The starting design was a nanobody modelled against 7,8-dihydroneopterin aldolase from Bacteroidota, with its CDR3 running alongside a target strand and its CDR1 and CDR2 covering nearby helices and loops.

Target sequence: MAIIALEGIRLYGYHGFYPEEETLGREFIVDVQVVADIEDAAEEDELSSSVNYETLYHICHAEFREPARLLETVAQRILDRIDRQFDNVQGAKVKVRKMNPPLAGPVDEASVEVSSGSLGFSVGDLVRILTGG

Starting binder: QVQLVESGGGLVQAGGSLRLSCTASGRTRFIIAMAWFRQAPGKERDRVSAIRLYVDSTWYHDSVKGRFTISRDNAKNTVYLQMNSLKPEDTAVYYCAASKYYDSSGGLEYYYWGQGTQVTVSS

Folding the sequences together gives this model.
């Protein structure tokens, strides 16, 4: 099992609660991590058995095209497509960062993080795992 | 795409027992939790019990604690609800539900639902 990540994917998108955001767009940053079984790819040195970084990028880019009001909607779309396209992925995590969000004061980013499968747990769950309780 | 199929419902006398099963099929690797809900005629659907699939955690509604036990097999595709000491007020359609997402805004939403199985407890 391995963690495969693309972090800092810069995407232009039209996501947001306010209607004008659907037409005016802005920069987002996407981070994606997957837990994959890559034993066959590593043993045979074959790209076809591995999670392809270029395919992960294309998934994020493709799912970013359709505007959504909620950032978790976009994150969930990315997770669903990872589930559909990779038979060897056991879990995934996606963070969507909205740059310079339209708030009353200056804020650098607003973000949401959504996780699934073997990565689908909270910090509180992680503490229970590490402490046995 | 995930499909959930419930089984094990039926008619039982008060004080009796039933075991419900829910089998998940399709793309199940990303499922992180499964739950049982129930809905009696004229009432809202309520969560009865839940189990987390990647952490050792179960939850029970107070009305069923000590009587119902949720469990899963090692394959993680099937969960069970063992229902003991059944009462007439346990009469409902029981639904299996599943969640694929844990989000930072506060948790689990149940997006996948079975068609339900009837449980009738006679006095």
């Amino acid at each position: 099992m391995a963690i495969i990540a693309l972090e800092g994917i810069r995407l232009y998108g039209y996501h947001g609660f306010y209607p004008e955001e659907e037409t005016l767009g802005r920069e987002f940053i996407v981070d994606v991590q997957v837990v994959a079984d890559i034993e066959d790819a590593a043993e045979e040195d074959e790209l076809s058995s591995s999670v392809n970084y270029e395919t992960l990028y294309h998934i994020c880019h493709a799912e970013f095209r359709e505007p959504a009001r909620l950032l978790e909607t976009v994150a969930q779309r990315i997770l669903d497509r990872i589930d559909r396209q990779f038979d060897n992925v056991q879990g995934a995590k996606v963070k969507v960062r909205k740059m310079n969000p339209p708030l009353a004061g200056p804020v650098d980013e607003a973000s949401v993080e959504v996780s699934s499968g073997s990565l689908g747990f909270s910090v509180g769950d992680l503490v229970r795992i590490l402490t046995g309780g | 795409q995930v499909q959930l199929v419930e089984s094990g419902g039926g008619l039982v006398q008060a004080g009796g027992s039933l075991r419900l099963s829910c089998t998940a099929s399709g793309r199940t690797r990303f499922i992180i939790a499964m739950a049982w809900f129930r809905q009696a005629p004229g009432k809202e659907r309520d969560r009865v019990s839940a189990i987390r699939l990647y952490v050792d955690s179960t939850w029970y509604h107070d009305s069923v604690k000590g009587r119902f036990t949720i469990s899963r097999d090692n394959a993680k595709n099937t969960v069970y609800l063992q229902m003991n000491s059944l009462k007439p007020e346990d009469t409902a359609v029981y639904y299996c539900a599943a969640s694929k997402y844990y989000d930072s805004s506060g948790g689990l939403e149940y997006y996948y639902w079975g068609q339900g199985t009837q449980v009738t407890v006679s006095s």

Every structure and binding effect described here was computed, not measured. Numbering is sequential along each chain and follows no antibody scheme.

In CDR1, R27 and R29 engaged the region around target D83, F30 lay against D83, V89–A92, S116 and G117, and I32 touched S116, G117 and G120. In CDR2, R52 paired with target D125. In CDR3, K100 bridged to target D80 and D83, Y101 rested on Q76, L79 and V114, and Y102 and S104 made backbone hydrogen bonds with S115 and E113, respectively. Each mutant of the binder was made from, and compared with, the best design so far, called the incumbent.

As for R52E with Y54F, the binder ended up with far worse predicted binding. R52 had formed a salt bridge with target D125, and Y54 had lain against G117 and S118. The mutant could not be placed reliably. Glutamate may have been repelled by D125, although the missing tyrosine hydroxyl could also have mattered.

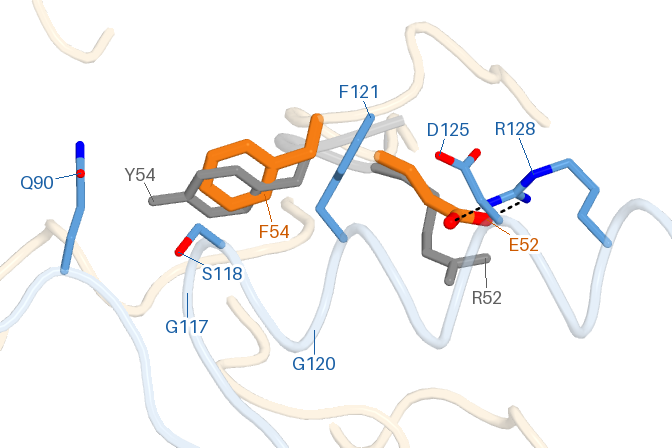
R52E and Y54F near target G117, S118, D125 and R128, with old side chains in gray, new ones in orange and target residues in blue. These views use one predicted model apiece and draw its polar contacts as dashes; a bond that most other predictions lack is treated as absent in the text.

With K100F and Y101R, the binder was predicted to hold the target far less firmly. No dependable pose emerged. The substitutions removed the lysine that paired with target D80 and D83 and put a charge where a ring had covered nonpolar L79 and V114; either could have been costly.

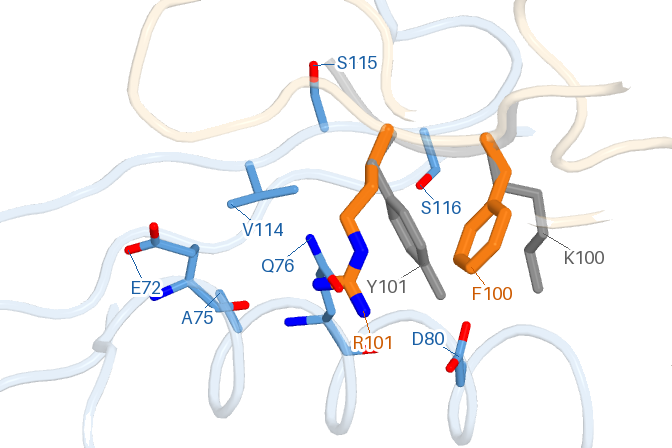
K100F and Y101R, laid onto the incumbent's pose, near target Q76, D80, V114 and S116.

Introducing F30E and S104T gave a steep decline in predicted binding. The mutant's position on the target was uncertain. Glutamate probably suited the largely uncharged site of F30 poorly, especially beside target D83, though threonine might also have disturbed the backbone pairing with E113.

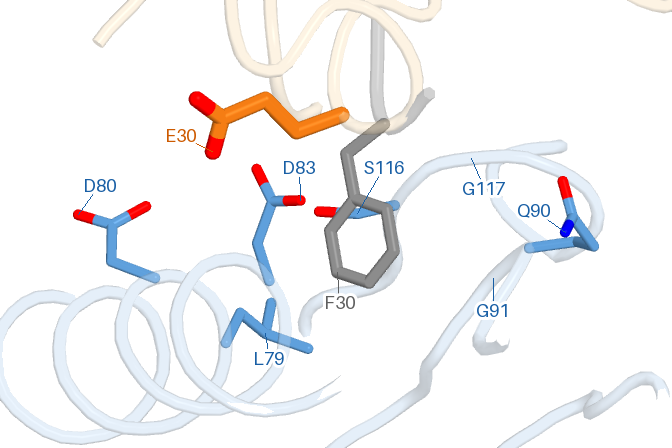
F30E, laid onto the incumbent's pose, near target D83, Q90, G91 and S116.

Y54R and Y101F together made what was likely, by prediction, a far poorer binder than the incumbent. No trustworthy arrangement was found. Phenylalanine lacked the hydroxyl available to Y101 for its hydrogen bond with target D80, while a flexible, charged arginine replaced the ring against G117 and S118. Their effects could not be separated.

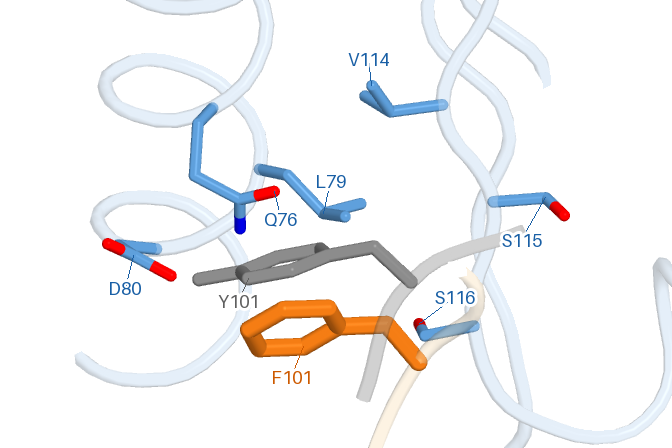
Y101F near target Q76, L79, D80 and V114.

As for R27Q with I32T, the binder ended up binding worse in the model. Q27 kept a hydrogen bond to the backbone of target D83 but lost the one to R84 and the packing against both. T32 bonded to the target G117 backbone but no longer packed against S116 or G117, and binder F30 also lost its packing on G117. The new polar contact apparently did not repay these losses.

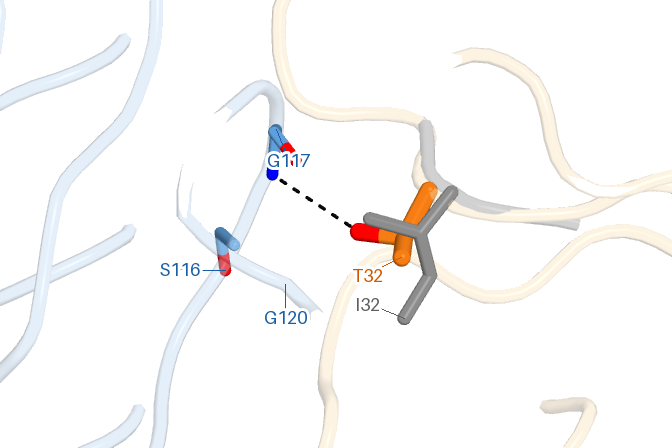
I32T beside target S116, G117 and G120.

With R29K and D103S, the binder was predicted to hold the target more firmly, and this mutant became the incumbent. K29 retained the salt bridge to target D83 and the bonds to the F86 and V89 backbones, trading contact with D87 for packing on V89. D103 had rested on target V114, whereas S103 only grazed E72, E113 and V114, and binder S105 gained a hydrogen bond to E72. Removing a negative charge near these glutamates may have helped, though neither substitution was tested alone.

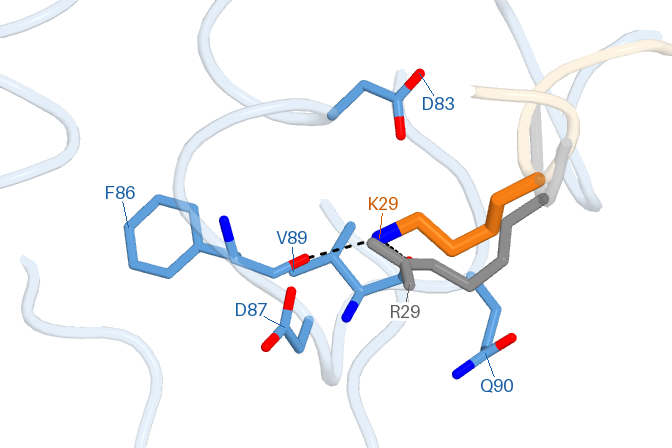
R29K near target D83, F86, D87 and V89.

Introducing I32V and Y102L gave an improvement in predicted binding, and both were carried forward. V32 touched only target S116 in this model. L102 preserved the backbone bond to S115 and the packing against G120 and F121, giving up S122. Binder F30 exchanged packing on G117 for I82, while K100 lost its bridge to D80. The smaller nonpolar side chains may have let F30 settle closer to the target helix.

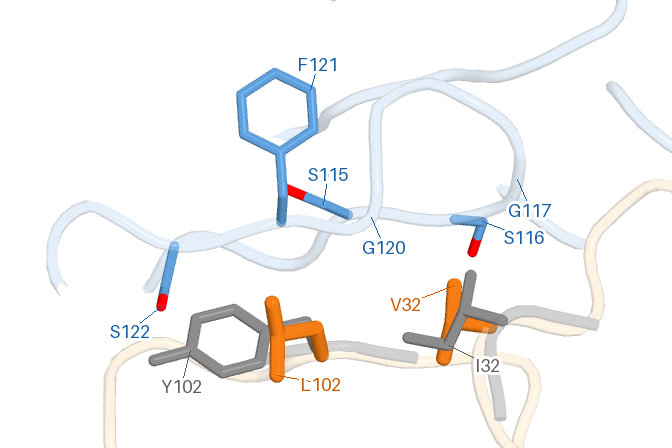
I32V and Y102L near target S115, S116, G120 and F121.

R52E and Y101F in the binder made it, by prediction, far poorer than the incumbent. The complex could not be modelled with confidence. R52 had held both target D125 and the G120 backbone, while Y101 had covered Q76, L79 and V114. Charge reversal beside D125 was again a plausible cause, but Y101F could have contributed.

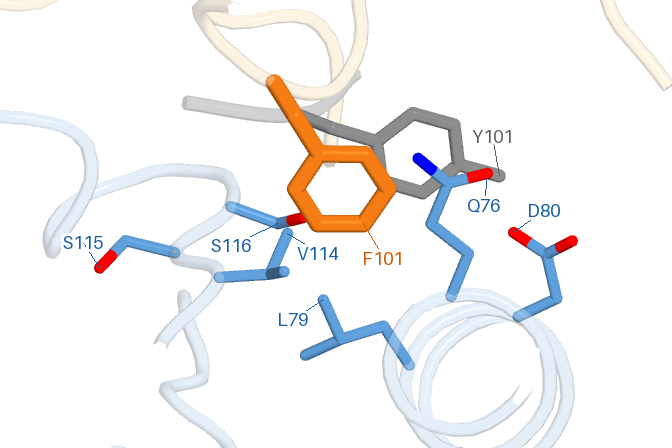
Y101F, laid onto the incumbent's pose, near target Q76, L79, D80 and V114.

As for K29V with L102G, computed binding ended up far worse. The mutant found no reliable placement. By this stage K29 had only a hydrogen bond to the backbone of target D87, which a valine side chain could not make. Glycine removed the side chain lying on target G120 and F121 and may have loosened the backbone paired with S115.

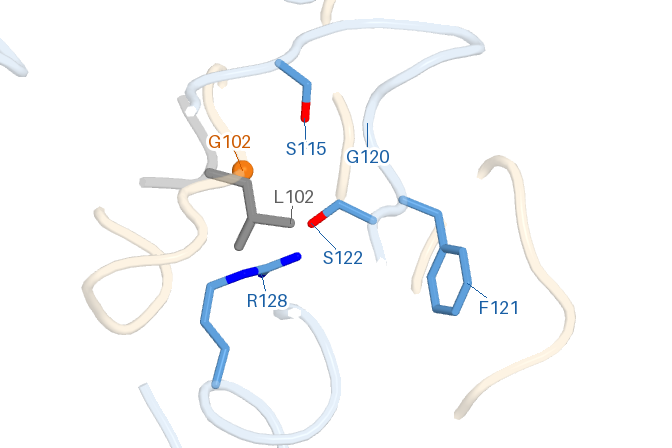
L102G near target S115, G120, F121 and S122.

With F30H and Y101L, the binder was expected to hold the target far less firmly. Its pose was too uncertain to assign new contacts. Histidine was smaller and more polar than the phenylalanine that had reached target I82, V89 and A92, and leucine lacked the flat face tyrosine had offered to L79 and V114, so packing may have suffered at either site.

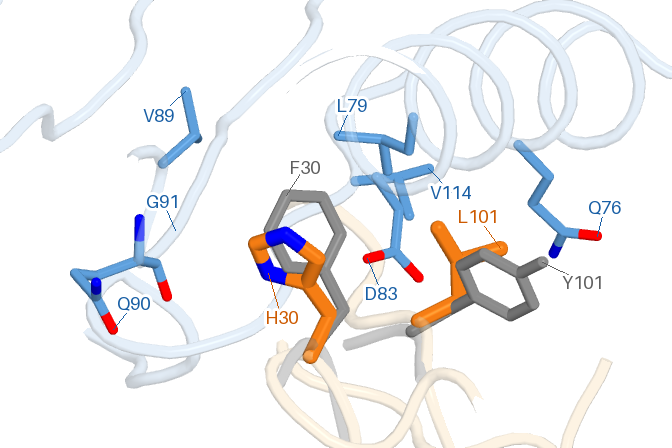
F30H and Y101L, laid onto the incumbent's pose, near target L79, D83, V89 and V114.

Introducing Y101H and S105N gave no appreciable shift in predicted binding, and the incumbent stayed. H101 covered target Q76, L79 and V114 as tyrosine had, and restored a hydrogen bond to D80. Neither residue at binder position 105 made steady contact. Elsewhere, gains such as a salt bridge from binder R27 to D83 came with losses such as the packing of binder Y111 on Q76. A smaller polar ring thus seemed acceptable at 101.

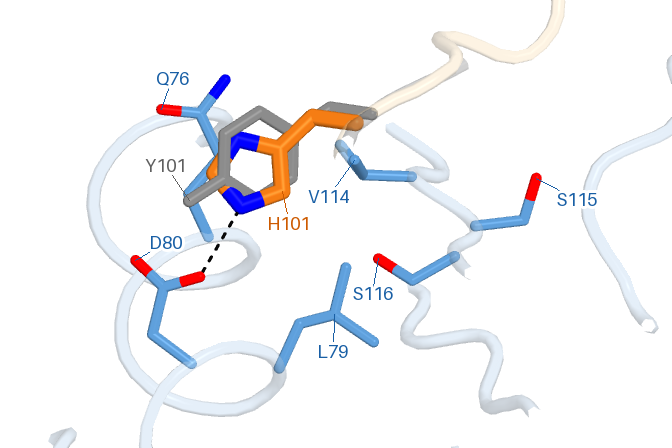
Y101H near target Q76, L79, D80 and V114.

S104N and E109P produced what was predicted to be a better binder than the incumbent, which it replaced. N104 kept the same backbone bond and packing with target E113. E109 had made no steady contact, and P109 merely brushed target Q76. The contacts did not explain the gain; proline may have stiffened CDR3, or losing a negative charge may have suited this acidic surface.

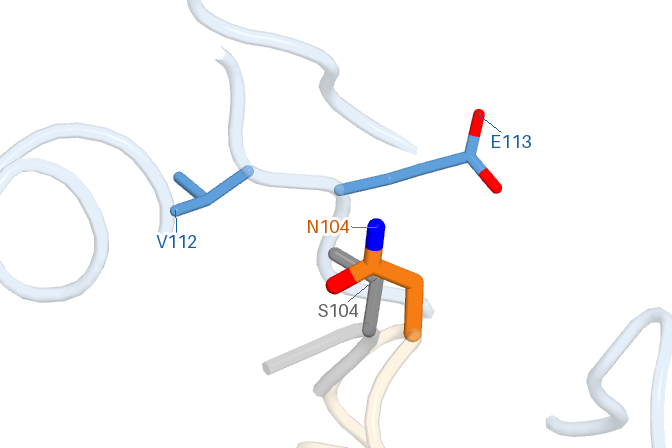
S104N beside target V112 and E113.

As for V32N with Y101F, the binder ended up binding far worse in the model. V32 had by now packed against target S116, G117 and G120; N32 kept only the S116 packing and bonded to the S115 and G117 backbones. F101 retained the tyrosine's packing and also touched D80. Binder R27 and K100 gained salt bridges, while Y111 lost its packing on target Q76. Burying an amide or removing the hydroxyl may have been costly, but the contacts did not account for so large a drop.

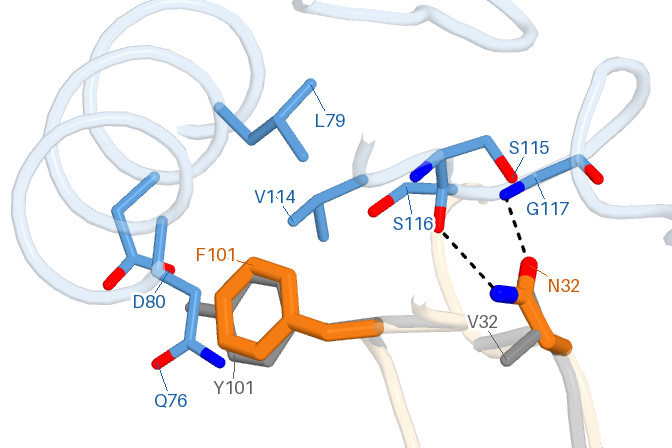
V32N and Y101F near target Q76, L79, D80 and V114–G117.

With F30L and S57T, the modelled binder held the target far less firmly. L30 kept the backbone bond to target G117 but no longer reached I82, V89, Q90 or A92. T57 formed a hydrogen bond with target R128, which serine had scarcely touched, and binder R27 and K100 gained salt bridges. These additions apparently could not offset an underfilled site at position 30.

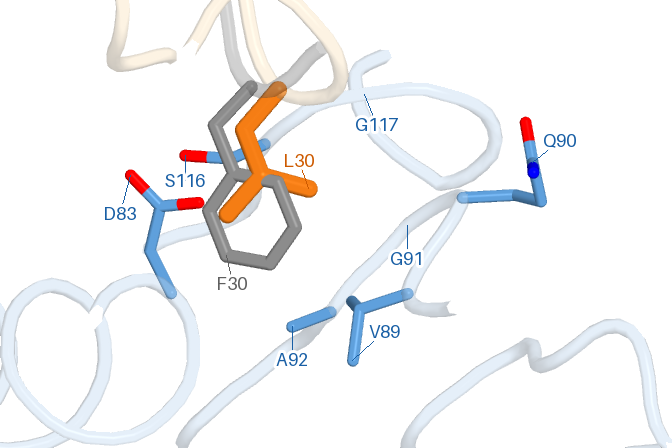
F30L near target D83, V89, Q90, G91 and A92.

Introducing S57R and K100Y gave a large decline in predicted binding. R57 bonded to the backbone of target G133 but pressed its positive charge against R128. Y100 kept the backbone bond to S116 and lay against D80 and D83, with a hydrogen bond replacing the D83 salt bridge. Binder F30 also lost touch with I82. Repulsion and the lost ion pair were both plausible causes.

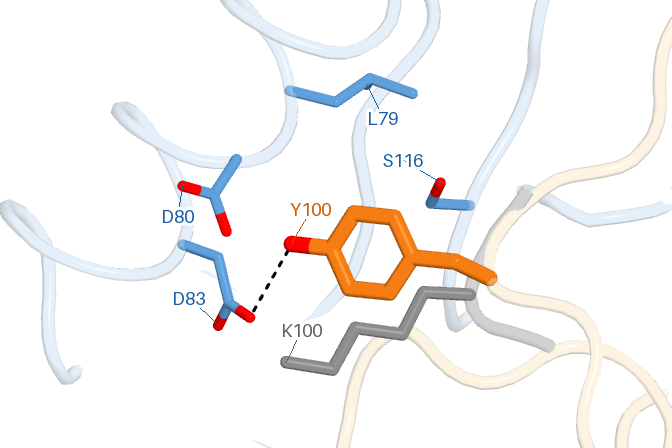
K100Y near target L79, D80, D83 and S116.

The best design overall carried R29K, I32V, Y102L, D103S, S104N and E109P. It was predicted to bind far better than the starting design, with a confidently modelled interface.

Final binder: QVQLVESGGGLVQAGGSLRLSCTASGRTKFIVAMAWFRQAPGKERDRVSAIRLYVDSTWYHDSVKGRFTISRDNAKNTVYLQMNSLKPEDTAVYYCAASKYLSNSGGLPYYYWGQGTQVTVSS

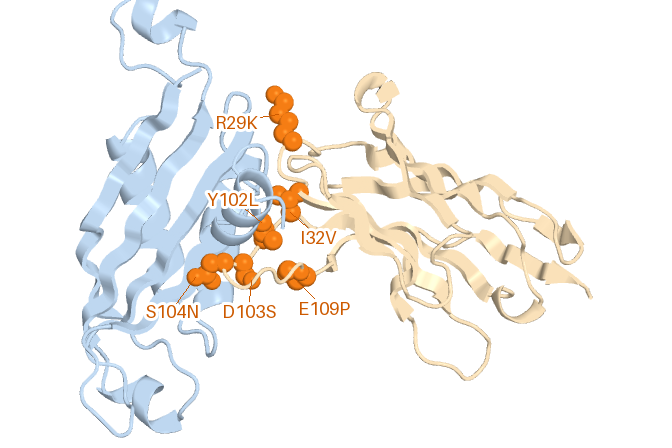
The whole final complex, with the target in pale blue, the binder in pale orange and side chains that differ from the start as orange spheres.

Because substitutions always came in pairs, preferences at single positions remained inferences. The predictions favored an interface built on binder F30, filling the site lined by target I82 and V89–A92, and on CDR3 backbone pairing from positions 102 and 104 to target S115 and E113. Around these, they favored a small nonpolar residue such as valine at 32, leucine at 102 against target F121, and a ring with a polar group, tyrosine or histidine, at 101. Positive charges at binder 52 and 100 matched target D125 and D83, while the acids at 103 and 109 were replaced in mutants predicted to bind better.

The predictions argued against smaller or polar residues at binder position 30, polar ones at 32, an acid at 52, arginine at 57 facing target R128, aromatics at 100 and glycine at 102. Phenylalanine, leucine and arginine at 101 appeared only in mutants predicted to be far worse. Added hydrogen bonds and salt bridges did not rescue predicted binding in the mutants that put a polar residue at 32 or a smaller one at 30.